The surface this binder covered, on a lipocalin-like domain-containing protein from Ekhidna, was a patchwork of glycine-rich loops, strands with hydrophobic side chains, and a helical stretch where phenylalanines lay beside aspartates. Every structure and binding effect described here was computed, not measured.

The target's sequence was: MKKVLCLLAASMILLSCGKDDGPVITHEMGSWDLDSFILTNLPAEYSNNEGRIFLVNQISFGGLVFESYEITFNSDLTYERSVGVPGPDIKDNGTWELDGDDLILMSEDADQEEEYRVEQNEDDQLWWSIESQFSLVKDAIADTITQEYIDTLTDEEFFDLFDAVSVDLVYAFERQ

The starting design, a 73-residue minibinder, was: MRKYEIILRKLRKIDKRKIKRLLSGEISRDDEDYEEFLGESKEEILEAFEEAGISAEEREEIYREALEFVPLI

Backbone model:
Amino acid sequence: MKKVLCLLAASMILLSCGKDDGPVITHEMGSWDLDSFILTNLPAEYSNNEGRIFLVNQISFGGLVFESYEITFNSDLTYERSVGVPGPDIKDNGTWELDGDDLILMSEDADQEEEYRVEQNEDDQLWWSIESQFSLVKDAIADTITQEYIDTLTDEEFFDLFDAVSVDLVYAFERQ
Amino acid sequence: MRKYEIILRKLRKIDKRKIKRLLSGEISRDDEDYEEFLGESKEEILEAFEEAGISAEEREEIYREALEFVPLI
Repeated sequence: MKKVLCLLAASMILLSCGKDDGPVITHEMGSWDLDSFILTNLPAEYSNNEGRIFLVNQISFGGLVFESYEITFNSDLTYERSVGVPGPDIKDNGTWELDGDDLILMSEDADQEEEYRVEQNEDDQLWWSIESQFSLVKDAIADTITQEYIDTLTDEEFFDLFDAVSVDLVYAFERQ
Repeated sequence: MRKYEIILRKLRKIDKRKIKRLLSGEISRDDEDYEEFLGESKEEILEAFEEAGISAEEREEIYREALEFVPLI
């Protein structure tokens, strides 16, 4: 396992004193199912993909499909997560904290910290984002990539058409 | 050759084949069969993991990397 232990600048979430509508319960608490991913903040050369939506089961790499993604945020600042994939589910648990729009998950494996930006946090919708890389073709060449063209390419030449592009990947959750 | 590299090469060949079918119009992202189409190689991949001796920890890492470089057209 190549997980890197990150130093955590510990922060207290004081959201039990929610000023704007005051309940001790925050919107993010409870159980959530991932509905879709959304590509955002793309460089101009790749803007055809801006706002592109994938259902959770519509992203694959060769057949490695995410079948489900469930996460539960508890009031004691713990979380449980279960990600459905072919084979055994990937499960973990740990602690969460929310400082403004910064959501931090600290897995009990102690070697991984995940930081997300919360984009929406409402009763039945929780969206967060993280910078990710996707393999995209430039807008300028997308229309030239036909089946006939691909048939002229070696596998290596085919994959060389794709660039590693940093995007903001939105996880769009719905409450269970 | 490393077992991780063997798996990645197989995944890439499958992806090229699937992308060709999408570009030809044989399958569309709007089709009722799209989810089944994406998953049609699941058993082949699981079998390859077992044959290559890929541990559960290694599978987890492969899944995390797969999300980071999904080829999109």

The binder's first helix lay along the target's Asp155, Phe158 and Phe159. Its second and third helices met the target loops around Ser60 and Pro86, and its tail reached the target strand carrying Phe134 and Ser135. Each round mutated the working design, meaning the best one so far, and was compared with it.

Round one put arginine in place of Lys16 in the first helix and proline in place of Val70 in the tail. The modelled interface improved greatly. Arginine kept the salt bridge to the target's Asp155, and its broad guanidinium group extended hydrogen bonding from the backbone of Leu153 to those of Ile150 and Thr154. Valine had touched the target's Ser60 and Phe134, whereas proline lay along Gln133 to Ser135, with a backbone hydrogen bond to Ser135. Either mutation could have supplied the gain, and both were kept.

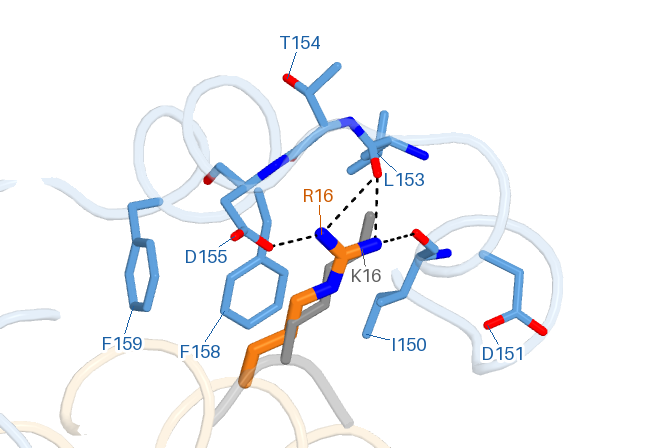
Arginine (orange) in place of Lys16 (gray), with target residues in blue, including Ile150, Leu153, Thr154 and Asp155. In every panel, a dashed line is a polar contact in that particular model; the text goes by what most predictions agree on, which may be fewer bonds.

Round two tried valine in place of Ile19 in the first helix and isoleucine in place of Glu35 in the second. The pair ranked far lower and was dropped. The smaller valine still reached the target's Phe158, but isoleucine could not replace glutamate's hydrogen bond to the target's Asn57. The binder's Arg16 also lost its bond to the target's Thr154, so weaker polar anchoring may have contributed.

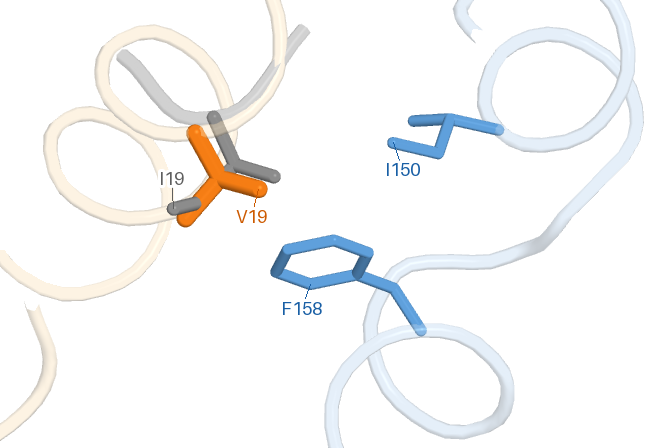
Valine in place of Ile19, beside the target's Ile150 and Phe158.

In round three, asparagine went in place of both Arg29, in a loop, and Tyr63, in the third helix. The calculation strongly disfavored the result. Arginine had sat near a like charge, the target's Arg52, while tyrosine had rested against the target's Leu64, Val85 and Ile90. Now the binder shifted, and the asparagines hydrogen-bonded to the target's Gln112 and Asp155, respectively. Any relief of repulsion was apparently outweighed, and neither mutation stayed.

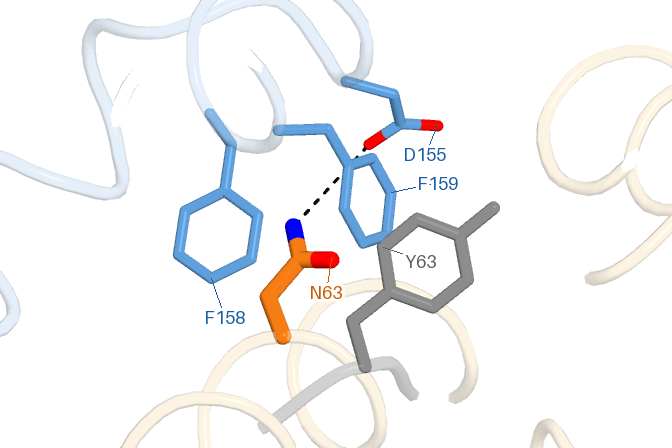
Asparagine in place of Tyr63, with the old binder laid onto the new pose near the target's Asp155, Phe158 and Phe159.

Round four placed glutamine in place of Leu11 and glutamate in place of Asp15, both in the first helix. This design came out behind in the prediction and was set aside. Glutamine touched the target's Gly62 and Gly63 but gave up leucine's hydrophobic contact with Leu64. Glutamate preserved the hydrogen bond to the target's Ser60, while losing aspartate's bond to the Gly63 backbone and its contact with Phe159. This round alone could not apportion the cost.

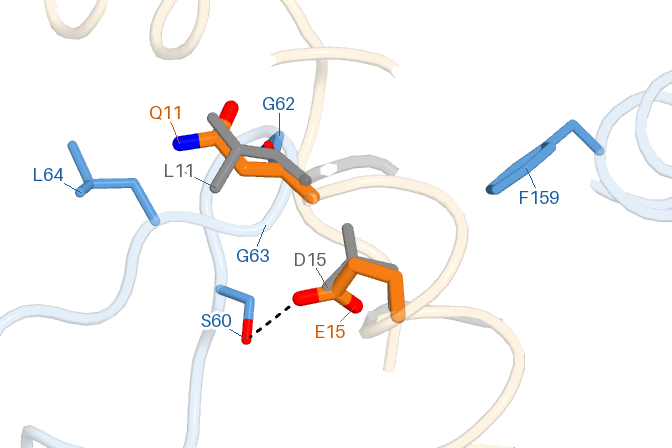
Glutamate in place of Asp15 and glutamine in place of Leu11, near the target's Ser60, Gly62, Gly63 and Leu64.

Round five introduced asparagine in place of Ser24 in the first helix, and the ranking was essentially unchanged. Serine had only grazed the target's Gln147. Asparagine made fuller contact, but that meeting of polar side chains seemed to add little, and the working design kept its serine.

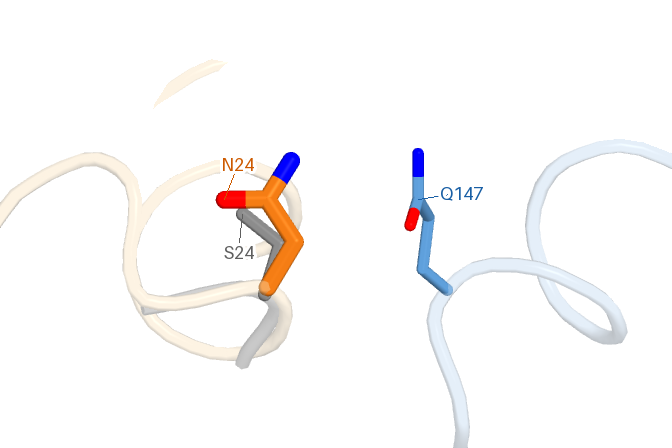
Asparagine in place of Ser24, next to the target's Gln147.

Round six combined glutamine in place of Arg16 with threonine in place of Tyr34, in the second helix. Together they were predicted to diminish binding sharply, and they were discarded. The binder could no longer be placed reliably, so there were no new contacts to read. Neutral glutamine could not have kept the salt bridge to the target's Asp155, and threonine probably lacked tyrosine's reach toward the target's Asn57 and Gln58.

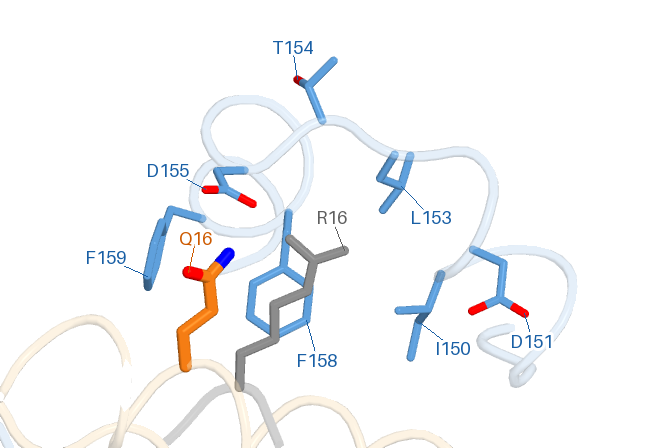
Glutamine in place of Arg16, shown with the target's Ile150, Leu153, Thr154 and Asp155.

Round seven brought glutamate in place of Asp15 and, in the third helix, phenylalanine in place of Arg59. This ranked higher and became the working design. Arginine had touched only the target's Pro88, while the aromatic ring spread across Val85, Gly87 and Pro88, a nonpolar patch that plausibly suited it. Glutamate again bonded to the target's Ser60. Since glutamate had also been part of round four's setback, phenylalanine seemed the likelier contributor, though it was not tested alone.

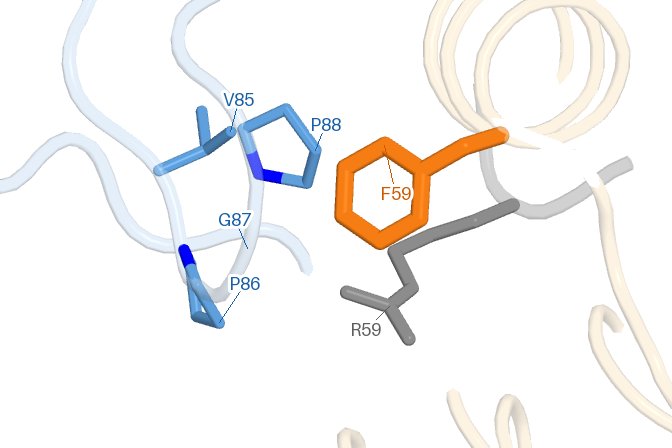
Phenylalanine in place of Arg59, against the target loop from Val85 to Pro88.

Round eight tested glutamine in place of Leu11 by itself. The modelled interface deteriorated badly, and leucine stayed. Where leucine had rested on the target's Gly63, glutamine met Phe61 and Gly62 and hydrogen-bonded to the Phe61 backbone, while contacts rearranged farther along the binder's helix. Taken with round four, this suggested that a polar amide fitted poorly here, perhaps because the new bond did not repay the cost of shedding water.

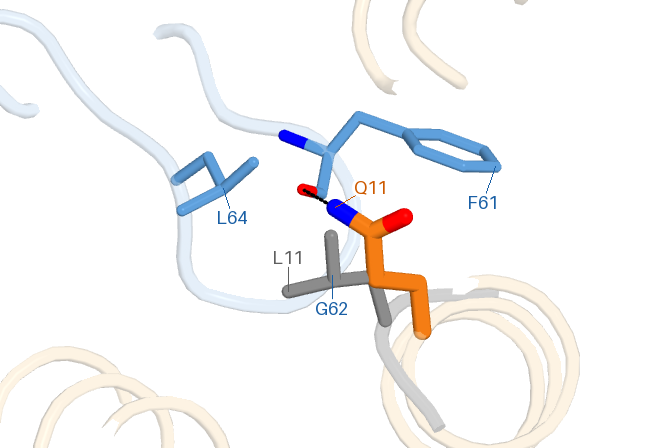
Glutamine in place of Leu11, with the old binder laid onto the new pose by the target's Phe61, Gly62 and Leu64.

Round nine paired phenylalanine in place of Ile19 with alanine in place of Tyr63. The combination was predicted to boost binding and was carried forward. Isoleucine had been touching the target's Phe159 and Phe162, and the larger ring settled among Ile150, Phe158 and Phe162. Alanine merely brushed the target's Leu64 and Ile90, where tyrosine had made full contact. Better filling of the aromatic cluster may have offset that loss, and the tyrosine was dispensable, at least in this pairing.

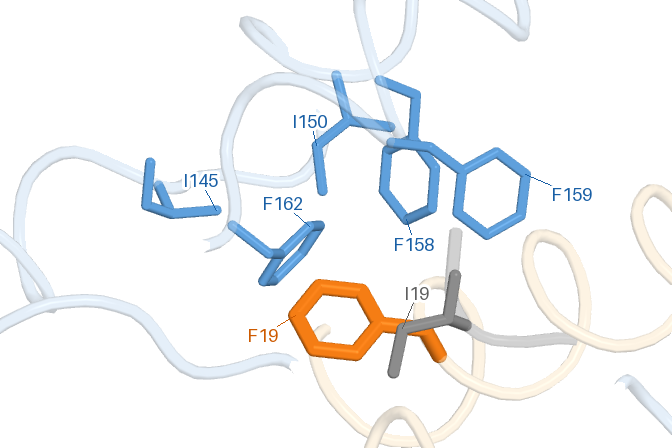
Phenylalanine in place of Ile19, among the target's Ile150, Phe158, Phe159 and Phe162.

Round ten set leucine in place of both Glu60, in the third helix, and Ile73, at the tail's tip. The variant came out far behind in the prediction and was not kept. Leu60 added the target's Pro88 to an existing contact with Ile90, and Leu73 added the target's Asn49 to Phe54, Phe134 and Leu136. Those local contacts did not explain the drop, although hydrogen bonds to the target's Gln58 and Ser60 disappeared elsewhere.

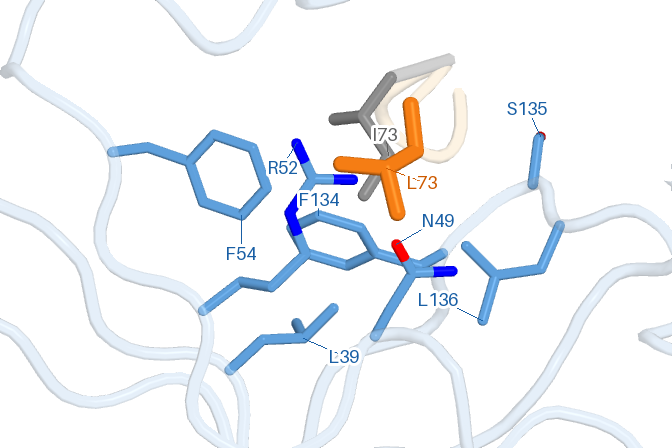
Leucine in place of Ile73, near the target's Asn49, Phe54, Phe134 and Leu136.

Round eleven used tyrosine in place of Leu23 in the first helix and tryptophan in place of Ile45 in the second. It ranked much lower, leaving the working design unchanged. Tyrosine kept the target's Ile145 and traded Thr146 for Val137 and Ile150, while tryptophan stayed on the target's Pro86 and added a bond to its backbone. However, the binder's Arg12, Lys13 and Arg16 all lost contacts, so accommodating the extra bulk may have disturbed the first helix.

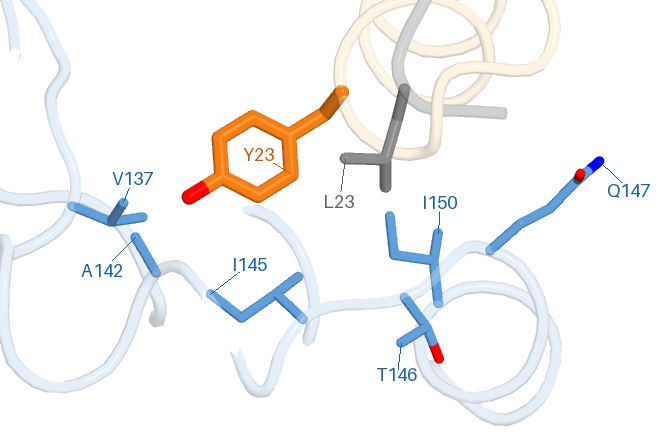
Tyrosine in place of Leu23, beside the target's Val137, Ile145, Thr146 and Ile150.

In round twelve, tyrosine stood in place of both Arg12, in the first helix, and Pro70. The pair was heavily disfavored by the calculation and was dropped. Tyr12 retained arginine's contact with the target's Phe159 and added Phe61. Tyr70 touched only the target's Phe134, giving up Gln133 and the backbone bond to Ser135. A loosened tail was a reasonable explanation, though neither mutation was isolated.

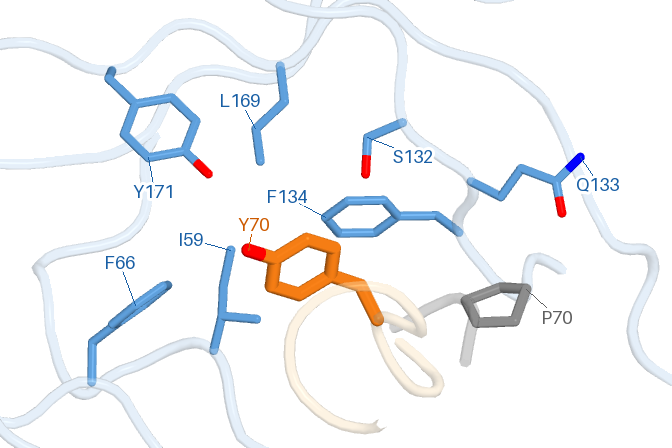
Tyrosine in place of Pro70, near the target's Ser132, Gln133 and Phe134.

Round thirteen made a single mutation in the first helix, arginine in place of Lys18. The modelled interface improved, and arginine joined the working design. Lysine had hydrogen-bonded to the target's Ser60, whereas arginine leaned on that serine and bonded to the backbone of Gln58. Meanwhile, the binder's Glu15 regained a bond to the target's Ser60, lost in round nine, and added one to the Gly62 backbone. Arginine's longer reach may have let both binder residues engage this loop together.

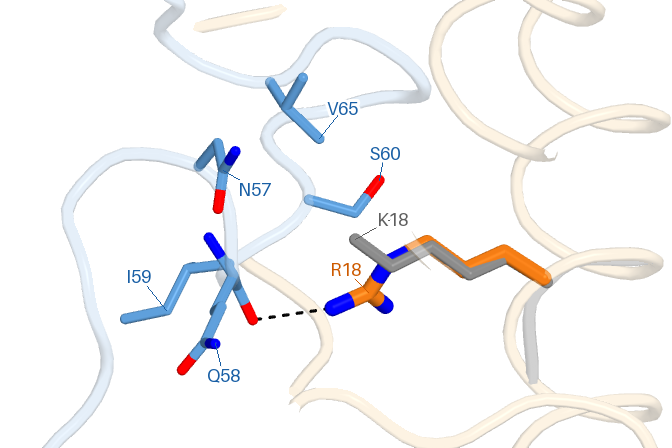
Arginine in place of Lys18, along the target loop from Asn57 to Ser60.

Round fourteen put isoleucine in place of both Leu11 and Pro70. Predicted binding diminished steeply, and neither was retained. Ile11 touched the target's Gly62 and Gly63 but lost Leu64. Ile70 covered the same target residues as proline, yet lacked the backbone bond to Ser135, as tyrosine had. Hydrophobicity alone seemed insufficient, and leucine's shape, proline's constrained backbone, or both may have mattered.

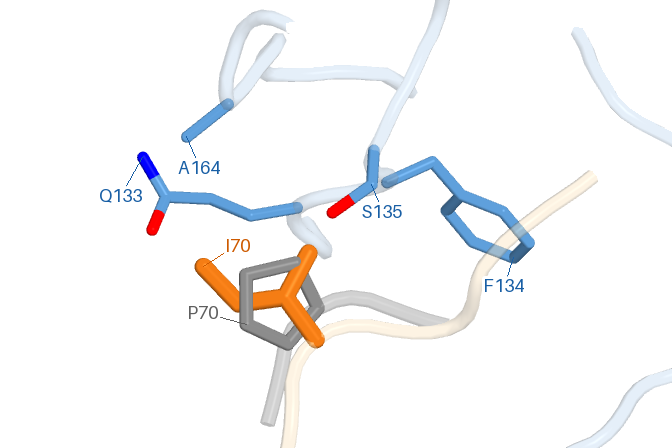
Isoleucine in place of Pro70, against the target's Gln133, Phe134 and Ser135.

Round fifteen tried glycine in place of Leu38 in the second helix. It ranked far lower, so leucine remained. That side chain had nestled against the target's Asn57 and Val65, whereas glycine made no lasting contact, and the binder's Glu15 lost its bonds to the target backbone at Gly62 and Gly63. Both the missing bulk and glycine's tendency to loosen helices probably contributed.

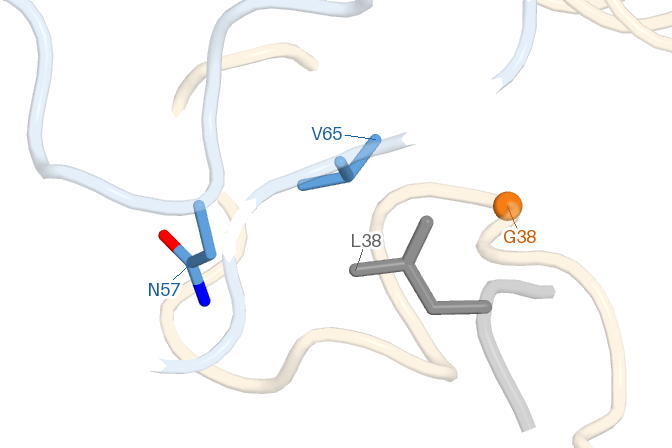
Glycine in place of Leu38, near the target's Asn57 and Val65.

The best design overall was the one from round thirteen, which came out far ahead of the start in the prediction and had a confidently modelled interface. Its new residues were Glu15, Arg16, Arg18, Phe19, Phe59, Ala63 and Pro70.

Its sequence was: MRKYEIILRKLRKIERRRFKRLLSGEISRDDEDYEEFLGESKEEILEAFEEAGISAEEFEEIAREALEFPPLI

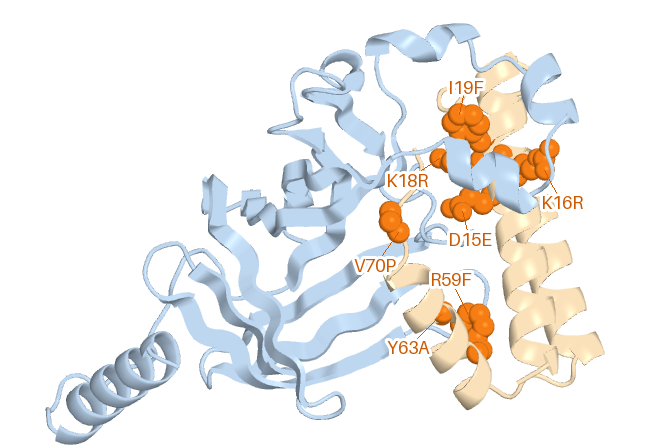
The final complex, with the target in pale blue, the binder in pale orange and the side chains that differ from the start as orange spheres.

What the predictions favored against this target was a first helix combining polar anchors with hydrophobic bulk. Arginine at binder position 16 engaged the target's Asp155 and nearby backbone, glutamate at 15 and arginine at 18 held the target's Ser60 loop, and phenylalanine at 19 joined its aromatic cluster. The favored design also had leucines at 11 and 38 against the target's Leu64 and Val65, phenylalanine at 59 across the target's Pro88 loop, and proline at 70 along the target's Ser135 strand. The evidence was most direct for binder positions 11, 18 and 38, since the others changed only in pairs.

The predictions argued against glutamine at 11 and glycine at 38 and, less certainly, against replacing the binder's Arg16 or Pro70, removing the hydrogen bond made by its Glu35, or putting large rings at both 23 and 45. Extra local contacts often failed to pay when established hydrogen bonds were lost along the way.